Side-chain replacements in a nanobody modeled against a HIT domain-containing protein

The site on this Actinomycetes HIT domain-containing protein mixes hydrophobic helix and strand surfaces with charged side chains and exposed backbone. A nanobody must cover the nonpolar parts while finding partners for the polar groups it buries. All structures here are modeled, and every effect on binding is predicted rather than measured.

Target sequence: MFNHEPDGYRCPFCRVLAGIDDEANTQRDIVLRTADAAALIAPRWWPNNHGHVLVVPTAHHENLYDLPDRYGHAVHDVVRRVAVAMRDSYGCDGVSTRQHNEPAGDQDVWHHHVHVFPRYVGDDLHGSTPYERFVPG

Starting nanobody: QVQLQESGGGLVQPGGSLRLSCIASGRTSNLVNMGWFRQVPGKERTFVSGIYHLFDNTYYVNSVKGRFTISRDRAKNTVYLQMNSLKPEDTAVYYCAAENAPTGEVYWGQGTQVTVSS

Backbone model:
Amino acid sequence: MFNHEPDGYRCPFCRVLAGIDDEANTQRDIVLRTADAAALIAPRWWPNNHGHVLVVPTAHHENLYDLPDRYGHAVHDVVRRVAVAMRDSYGCDGVSTRQHNEPAGDQDVWHHHVHVFPRYVGDDLHGSTPYERFVPG
Amino acid sequence: QVQLQESGGGLVQPGGSLRLSCIASGRTSNLVNMGWFRQVPGKERTFVSGIYHLFDNTYYVNSVKGRFTISRDRAKNTVYLQMNSLKPEDTAVYYCAAENAPTGEVYWGQGTQVTVSS
Repeated sequence: MFNHEPDGYRCPFCRVLAGIDDEANTQRDIVLRTADAAALIAPRWWPNNHGHVLVVPTAHHENLYDLPDRYGHAVHDVVRRVAVAMRDSYGCDGVSTRQHNEPAGDQDVWHHHVHVFPRYVGDDLHGSTPYERFVPG
Repeated sequence: QVQLQESGGGLVQPGGSLRLSCIASGRTSNLVNMGWFRQVPGKERTFVSGIYHLFDNTYYVNSVKGRFTISRDRAKNTVYLQMNSLKPEDTAVYYCAAENAPTGEVYWGQGTQVTVSS
């Protein structure tokens, strides 16, 4: 519904979940996987919010509008698990989530994904821009 | 803010084993990952193995899969690299690295020499 993906779209999330690595996403970055959802260390990081995670349904659904309840629930459960793990592992002061739909909503990958950001007092997440993270190996 | 100290390097024959240790001290609660890199003189430092702190997921360069195992002890702030079936091409200085979550700063140890030769 209200789809923007081009014909023949090479979805980066479908590809990595199917075992196909590329420059942006590799199998190593899948840090949690259930039947219906997965969590990936993001390929681009905001300057003060490193290690943020993308949570995606394992099936291809472009946006929120057509996301079946099964996958919506699975994504939410994984988002919760990631957020708790971030508080425990990163020592962050809080957690923010963001989800974007359509070009005007700042969507740039045509597969539903929720960003989970570790937050720190004064981190200026909303006033900063992401960059390609250092990728070991 | 984070100091890394490697140990466990040495001289070993082909087919032998070594276990490297990396003890982290200082502000260790804010790390995204820790891992190992290695460097042959005159060459750039290359990735060997890493562990993401979020769920302790481990990852390896293809040339060491099945031979090397990374692990960590959260209570001791220590990451280990068990190196089995060592080959002469594994000869290098091995560096421990850690990446800070808030700033992305990468901390490095001083390195430990691993030499595999007959």

Numbering is sequential along each chain, with no antibody scheme applied. Replacements are always in the nanobody, and each variant is compared with the current lead, initially the starting design.

Y59K/A101D/G104A changes CDR2 Tyr59, which rests on target Arg28, and CDR3 Ala101 and Gly104, whose backbones hydrogen-bond to target His50. Ala101 also touches target Tyr90. The combination is computed to be strongly unfavorable. No reliable pose emerges, and the individual effects cannot be separated.

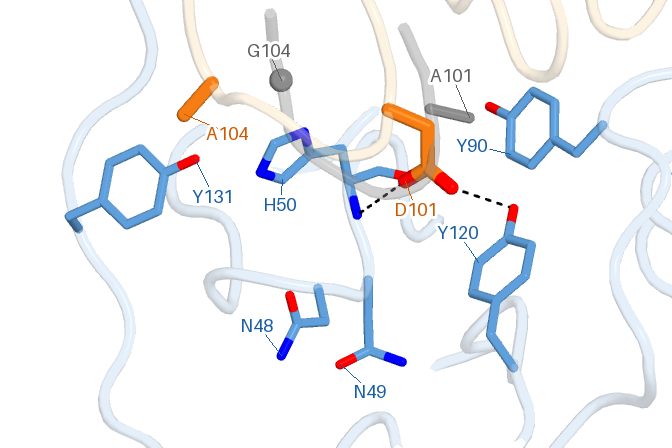
A101D and G104A near target His50 and Tyr90, with old side chains gray, new ones orange and target residues blue. Here and below, any dashes link polar atoms that lie close in one sampled model; the text follows the consensus of the predictions, so the two can differ.

Y59F removes only the hydroxyl from the ring lying against target Arg28. This is computed to be unfavorable. Phenylalanine keeps the packing, so the contacts do not explain the loss.

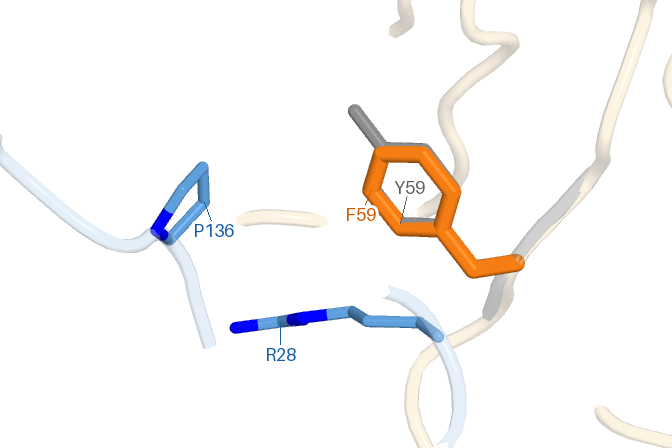
Y59F with target Arg28 and Pro136.

S29I/L31R/A101K replaces Ala101, the partner of target His50 and Tyr90, and two CDR1 residues that graze target Ser89 and Tyr90. The computed effect is strongly unfavorable, with no dependable pose. Burying a new positive charge could be costly, but no replacement is tested alone.

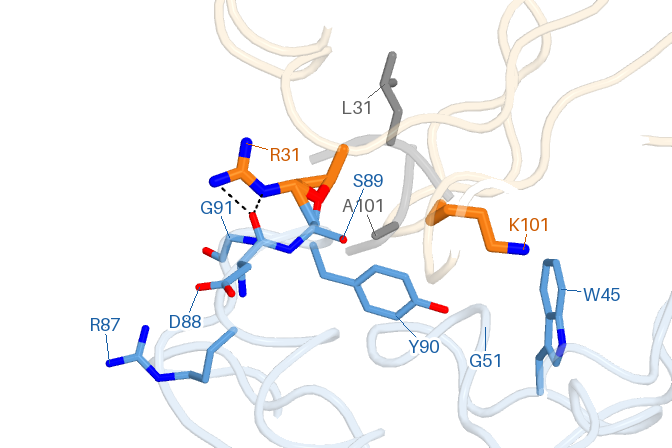
A101K and L31R near target Trp45, Ser89 and Tyr90.

V32G strips the CDR1 side chain that contacts target Trp45 and Gly51. By itself it is computed to be strongly unfavorable, and the complex cannot be modeled with confidence. Glycine probably leaves a hydrophobic gap and loosens the loop.

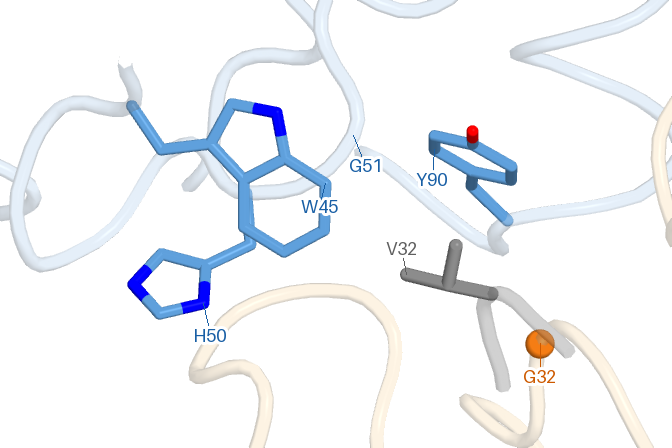
V32G with target Trp45 and Gly51.

In H53G/N57T/P102R, the outgoing His53 bonds through its backbone to target Ser89, Asn57 touches target Val31 and bonds to its backbone, and Pro102 meets target Tyr120. Together the replacements are computed to be strongly unfavorable. Without a credible pose, the cause remains unassigned.

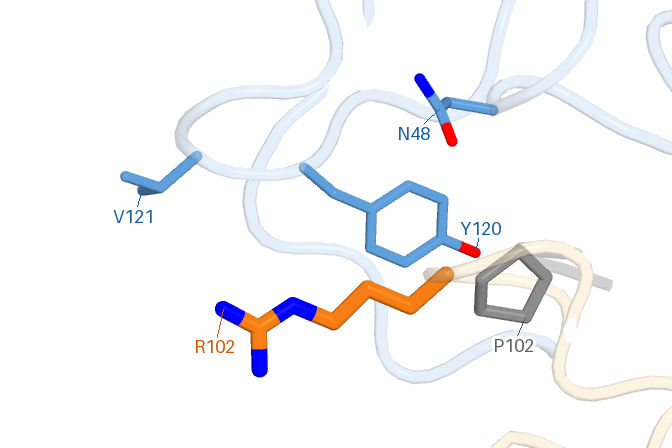
P102R near target Asn48 and Tyr120.

Y52W/F55L/N57L/E99I mainly alters CDR2. Tyr52 hydrogen-bonds to target Asp29 and Arg133 and covers Val31 and Ile41, while Phe55 contacts target Val31, Leu32, Val82 and Ala85. Asn57 bonds to target Val31, and CDR3 Glu99 lies on target Trp45. The set is computed to be unfavorable. Trp52 keeps the packing but trades its bonds for one to the target Arg28 backbone. Leu55 reaches only target Leu32 and Ala85, Leu57 cannot offer a side-chain hydrogen bond, and Ile99 has no stable contact. These losses plausibly outweigh small gains elsewhere.

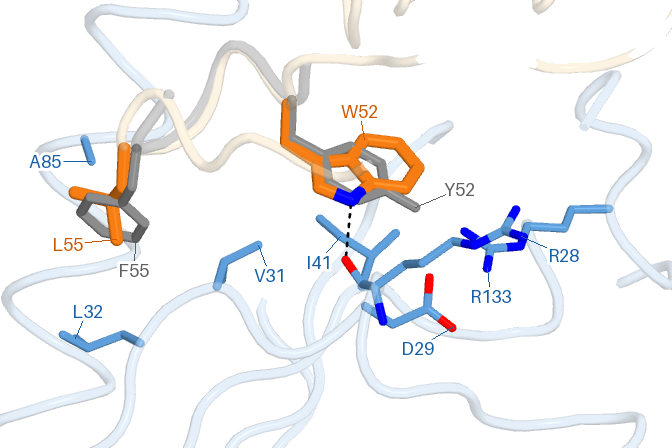
Y52W and F55L with target Asp29, Val31, Leu32, Ile41 and Ala85.

N30G/P102R/V106W replaces Asn30, which brushes target Tyr90 and Gly91, Pro102 on target Tyr120, and Val106, which has no steady partner. Computed to be strongly favorable, this variant becomes the current lead. Gly30 forms a backbone-to-backbone bond with target Ser89, and Arg102 keeps the Tyr120 contact while its backbone bonds to target His50. Trp106 lies against target Phe134 and Pro136 and bonds to the Phe134 backbone, and Glu99 gains a salt bridge to target Arg133. The broader interface probably explains the gain, though credit cannot be divided. P102R evidently does not always prevent a pose.

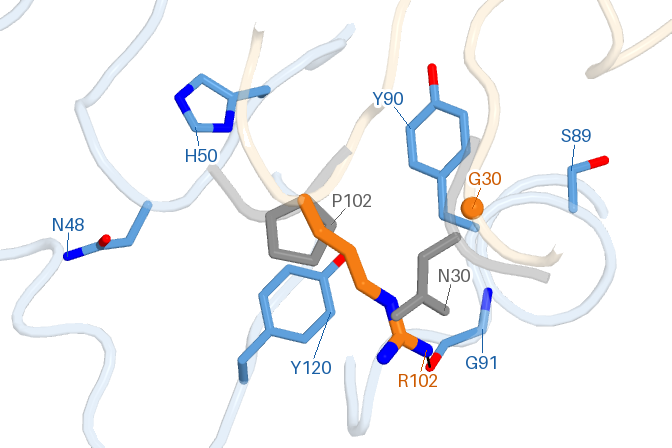
P102R and N30G with target His50, Ser89 and Tyr120.

N57T is next tested alone. In this lead, Asn57 touches target Val31 and bonds to the Ile30 backbone. The replacement is computed to be favorable and is kept. Threonine bonds to the target Val31 backbone instead, and framework Phe47 gains contact with target Arg28. A compact side chain with both a hydroxyl and a methyl seems suited to this strand edge.

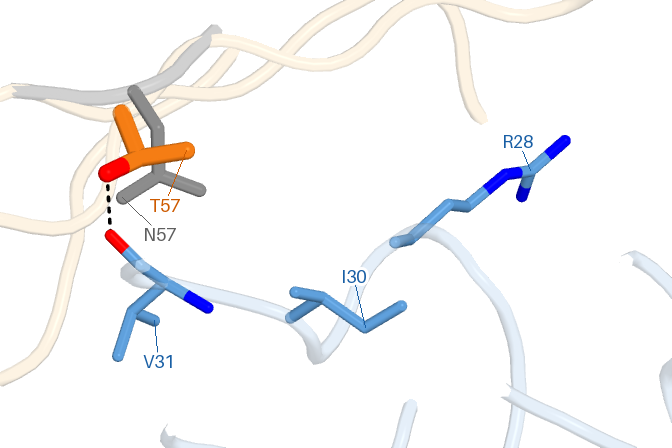
N57T with target Arg28, Ile30 and Val31.

L54R replaces the CDR2 leucine nestled among target Ala85, Met86 and Tyr90. The result is computed to be strongly unfavorable, and no trustworthy pose remains. A long, charged side chain is probably a poor fit for this nonpolar helix surface.

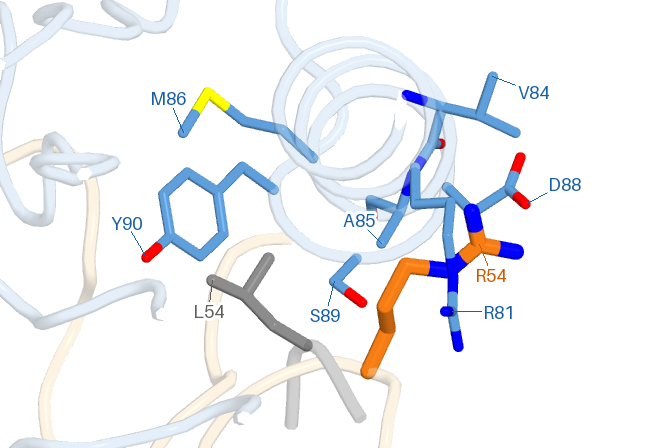
L54R laid onto the earlier design's pose, near target Ala85, Met86 and Tyr90.

E99G removes the side chain that contacts target Trp45 and pairs with Arg133. This is computed to be strongly unfavorable. Gly99 holds no lasting contact, and Tyr52 also loses its bond to target Arg133. Lost packing, lost charge pairing and a more flexible CDR3 could each contribute.

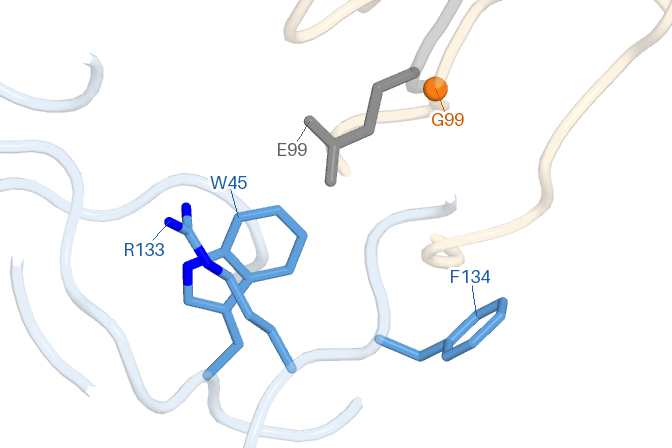
E99G with target Trp45 and Arg133.

V32M/N33A/E99L/N100S changes Val32, now against target Trp45 and Tyr90, and Glu99, with its Trp45 contact and Arg133 salt bridge. Asn33 and Asn100 only skim target Arg133 and His50, respectively. The variant is computed to be favorable and becomes the current lead. Met32 reaches target Ile41, Gly51 and Tyr90, Leu99 covers target Trp45, and Ala33 and Ser100 have no steady partners. Tyr59 and Arg102 gain bonds to the backbones of target Gln27 and Gly91, respectively, although bonds to target Ser89 and Arg133 disappear. The salt bridge is thus dispensable here, suggesting that Gly99 suffers mainly from lost bulk.

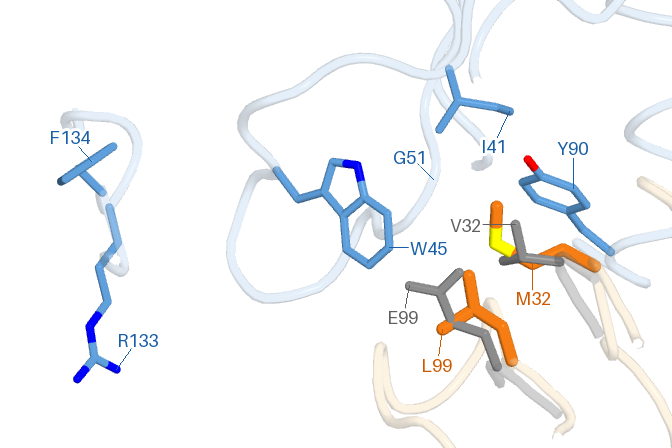
V32M and E99L with target Ile41, Trp45, Gly51 and Tyr90.

G30L/Y52F/G104Y affects Gly30, at the fringe of target Ser89 and Tyr90, Tyr52 on target Val31 and Ile41, and Gly104, bonded to target His50. The outcome is computed to be strongly unfavorable, with no convincing pose. Bulk at either glycine could crowd its loop.

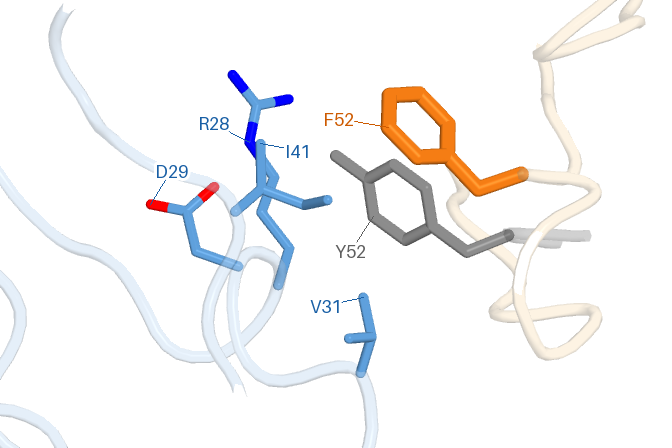
Y52F with target Asp29, Val31 and Ile41.

G30N/Y52F/Y59D revisits Gly30 and Tyr52, with those same contacts, and replaces Tyr59, which now lies along target Gln27, Arg28 and Ile30 and bonds to the Gln27 and Ile30 backbones. It is computed to be unfavorable. Asn30 bonds to the target Tyr90 backbone and Phe52 keeps its packing, but Asp59 retains only target Arg28, and Arg102 loses its bond to target Gly91. The short aspartate is a plausible cause, though not an isolated one.

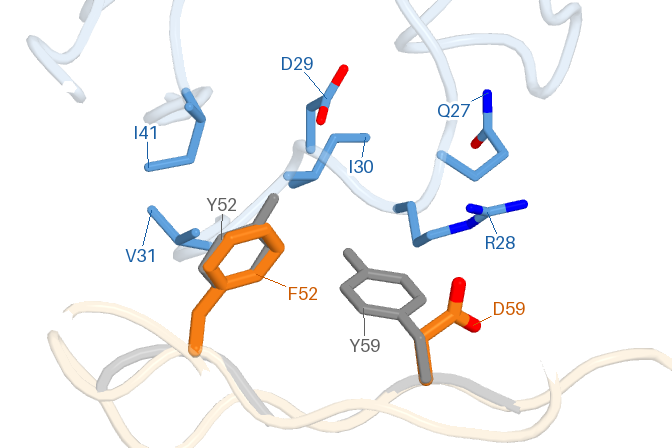
Y52F and Y59D with target Gln27, Arg28, Ile30, Val31 and Ile41.

T103N changes a CDR3 residue in only marginal contact with target His50. It is computed to be neutral, and the lead is unchanged. Asn103 bonds to target His50 through its backbone, an interaction that probably depends little on the side chain.

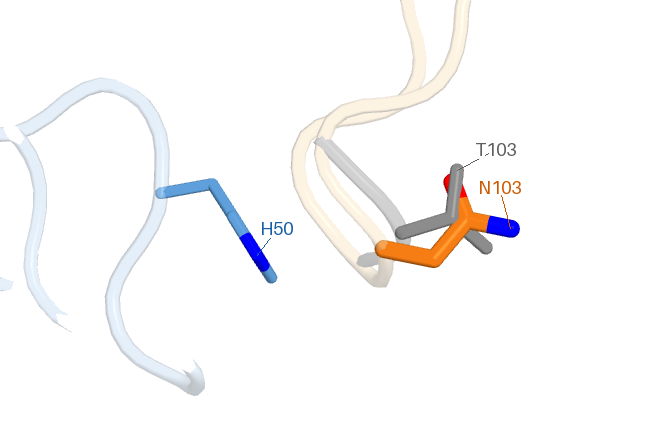
T103N with target His50.

G104E adds an acidic side chain where the CDR3 backbone bonds to target His50. The computed effect is strongly unfavorable. Glu104 keeps that bond, contacts target Trp45, His50 and Tyr131, and bonds to Tyr131 and the Phe134 backbone, while Arg102 loses its bond to target Gly91. The mostly enlarged contact set does not explain the penalty. Since alanine and tyrosine here also appear in strongly unfavorable variants, the loop may need glycine's backbone freedom.

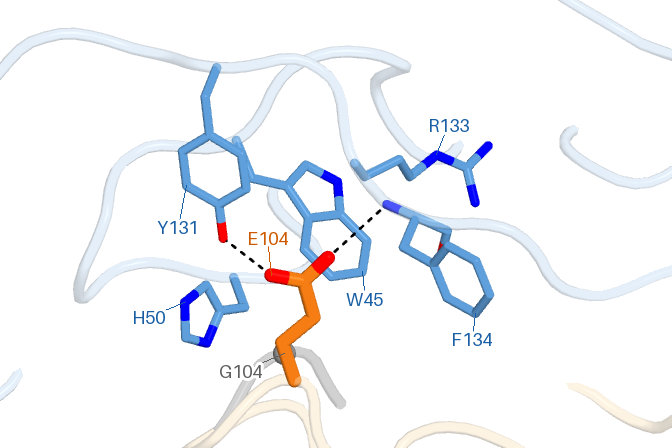
G104E with target Trp45, His50, Tyr131 and Phe134.

The best design overall carries N30G/V32M/N33A/N57T/E99L/N100S/P102R/V106W. It is computed to be strongly favorable relative to the start, and its interface is modeled with confidence.

Final nanobody: QVQLQESGGGLVQPGGSLRLSCIASGRTSGLMAMGWFRQVPGKERTFVSGIYHLFDTTYYVNSVKGRFTISRDRAKNTVYLQMNSLKPEDTAVYYCAALSARTGEWYWGQGTQVTVSS

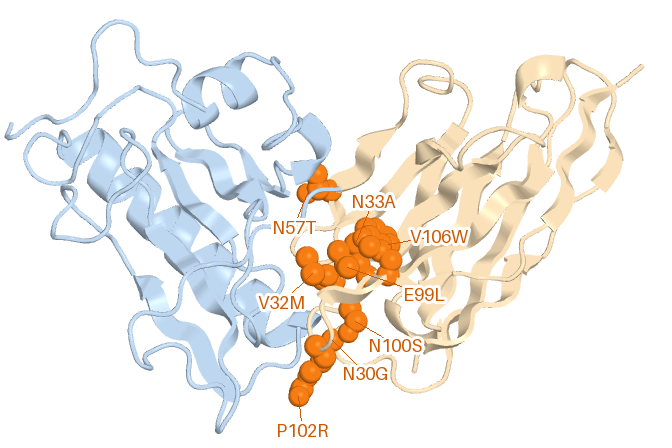
The final complex, with the target pale blue, the nanobody pale orange and side chains that differ from the start as orange spheres.

The predictions favor a hydrophobic center. Nanobody Leu54 and Phe55 cover the target helix around Ala85, Tyr52 covers target Val31 and Ile41, and Met32 reaches target Ile41 and Tyr90. Position 99 appears to need a side chain that reaches target Trp45, as leucine and glutamate do but glycine and isoleucine do not.

Around this center, the models favor hydrogen bonds to the target backbone, from Thr57 to Val31, Tyr59 to Gln27 and Ile30, and Arg102 to Gly91. The backbones of nanobody Ala101, Arg102 and Gly104 hold target His50, while position 103 accepts threonine or asparagine. Gly30 and Trp106 accompany the largest predicted gain but have no steady contacts in the final model. The predictions argue against glycine at 32 or 99, arginine at 54, loss of the Tyr59 hydroxyl and replacement of Gly104, and more tentatively against charge at 101.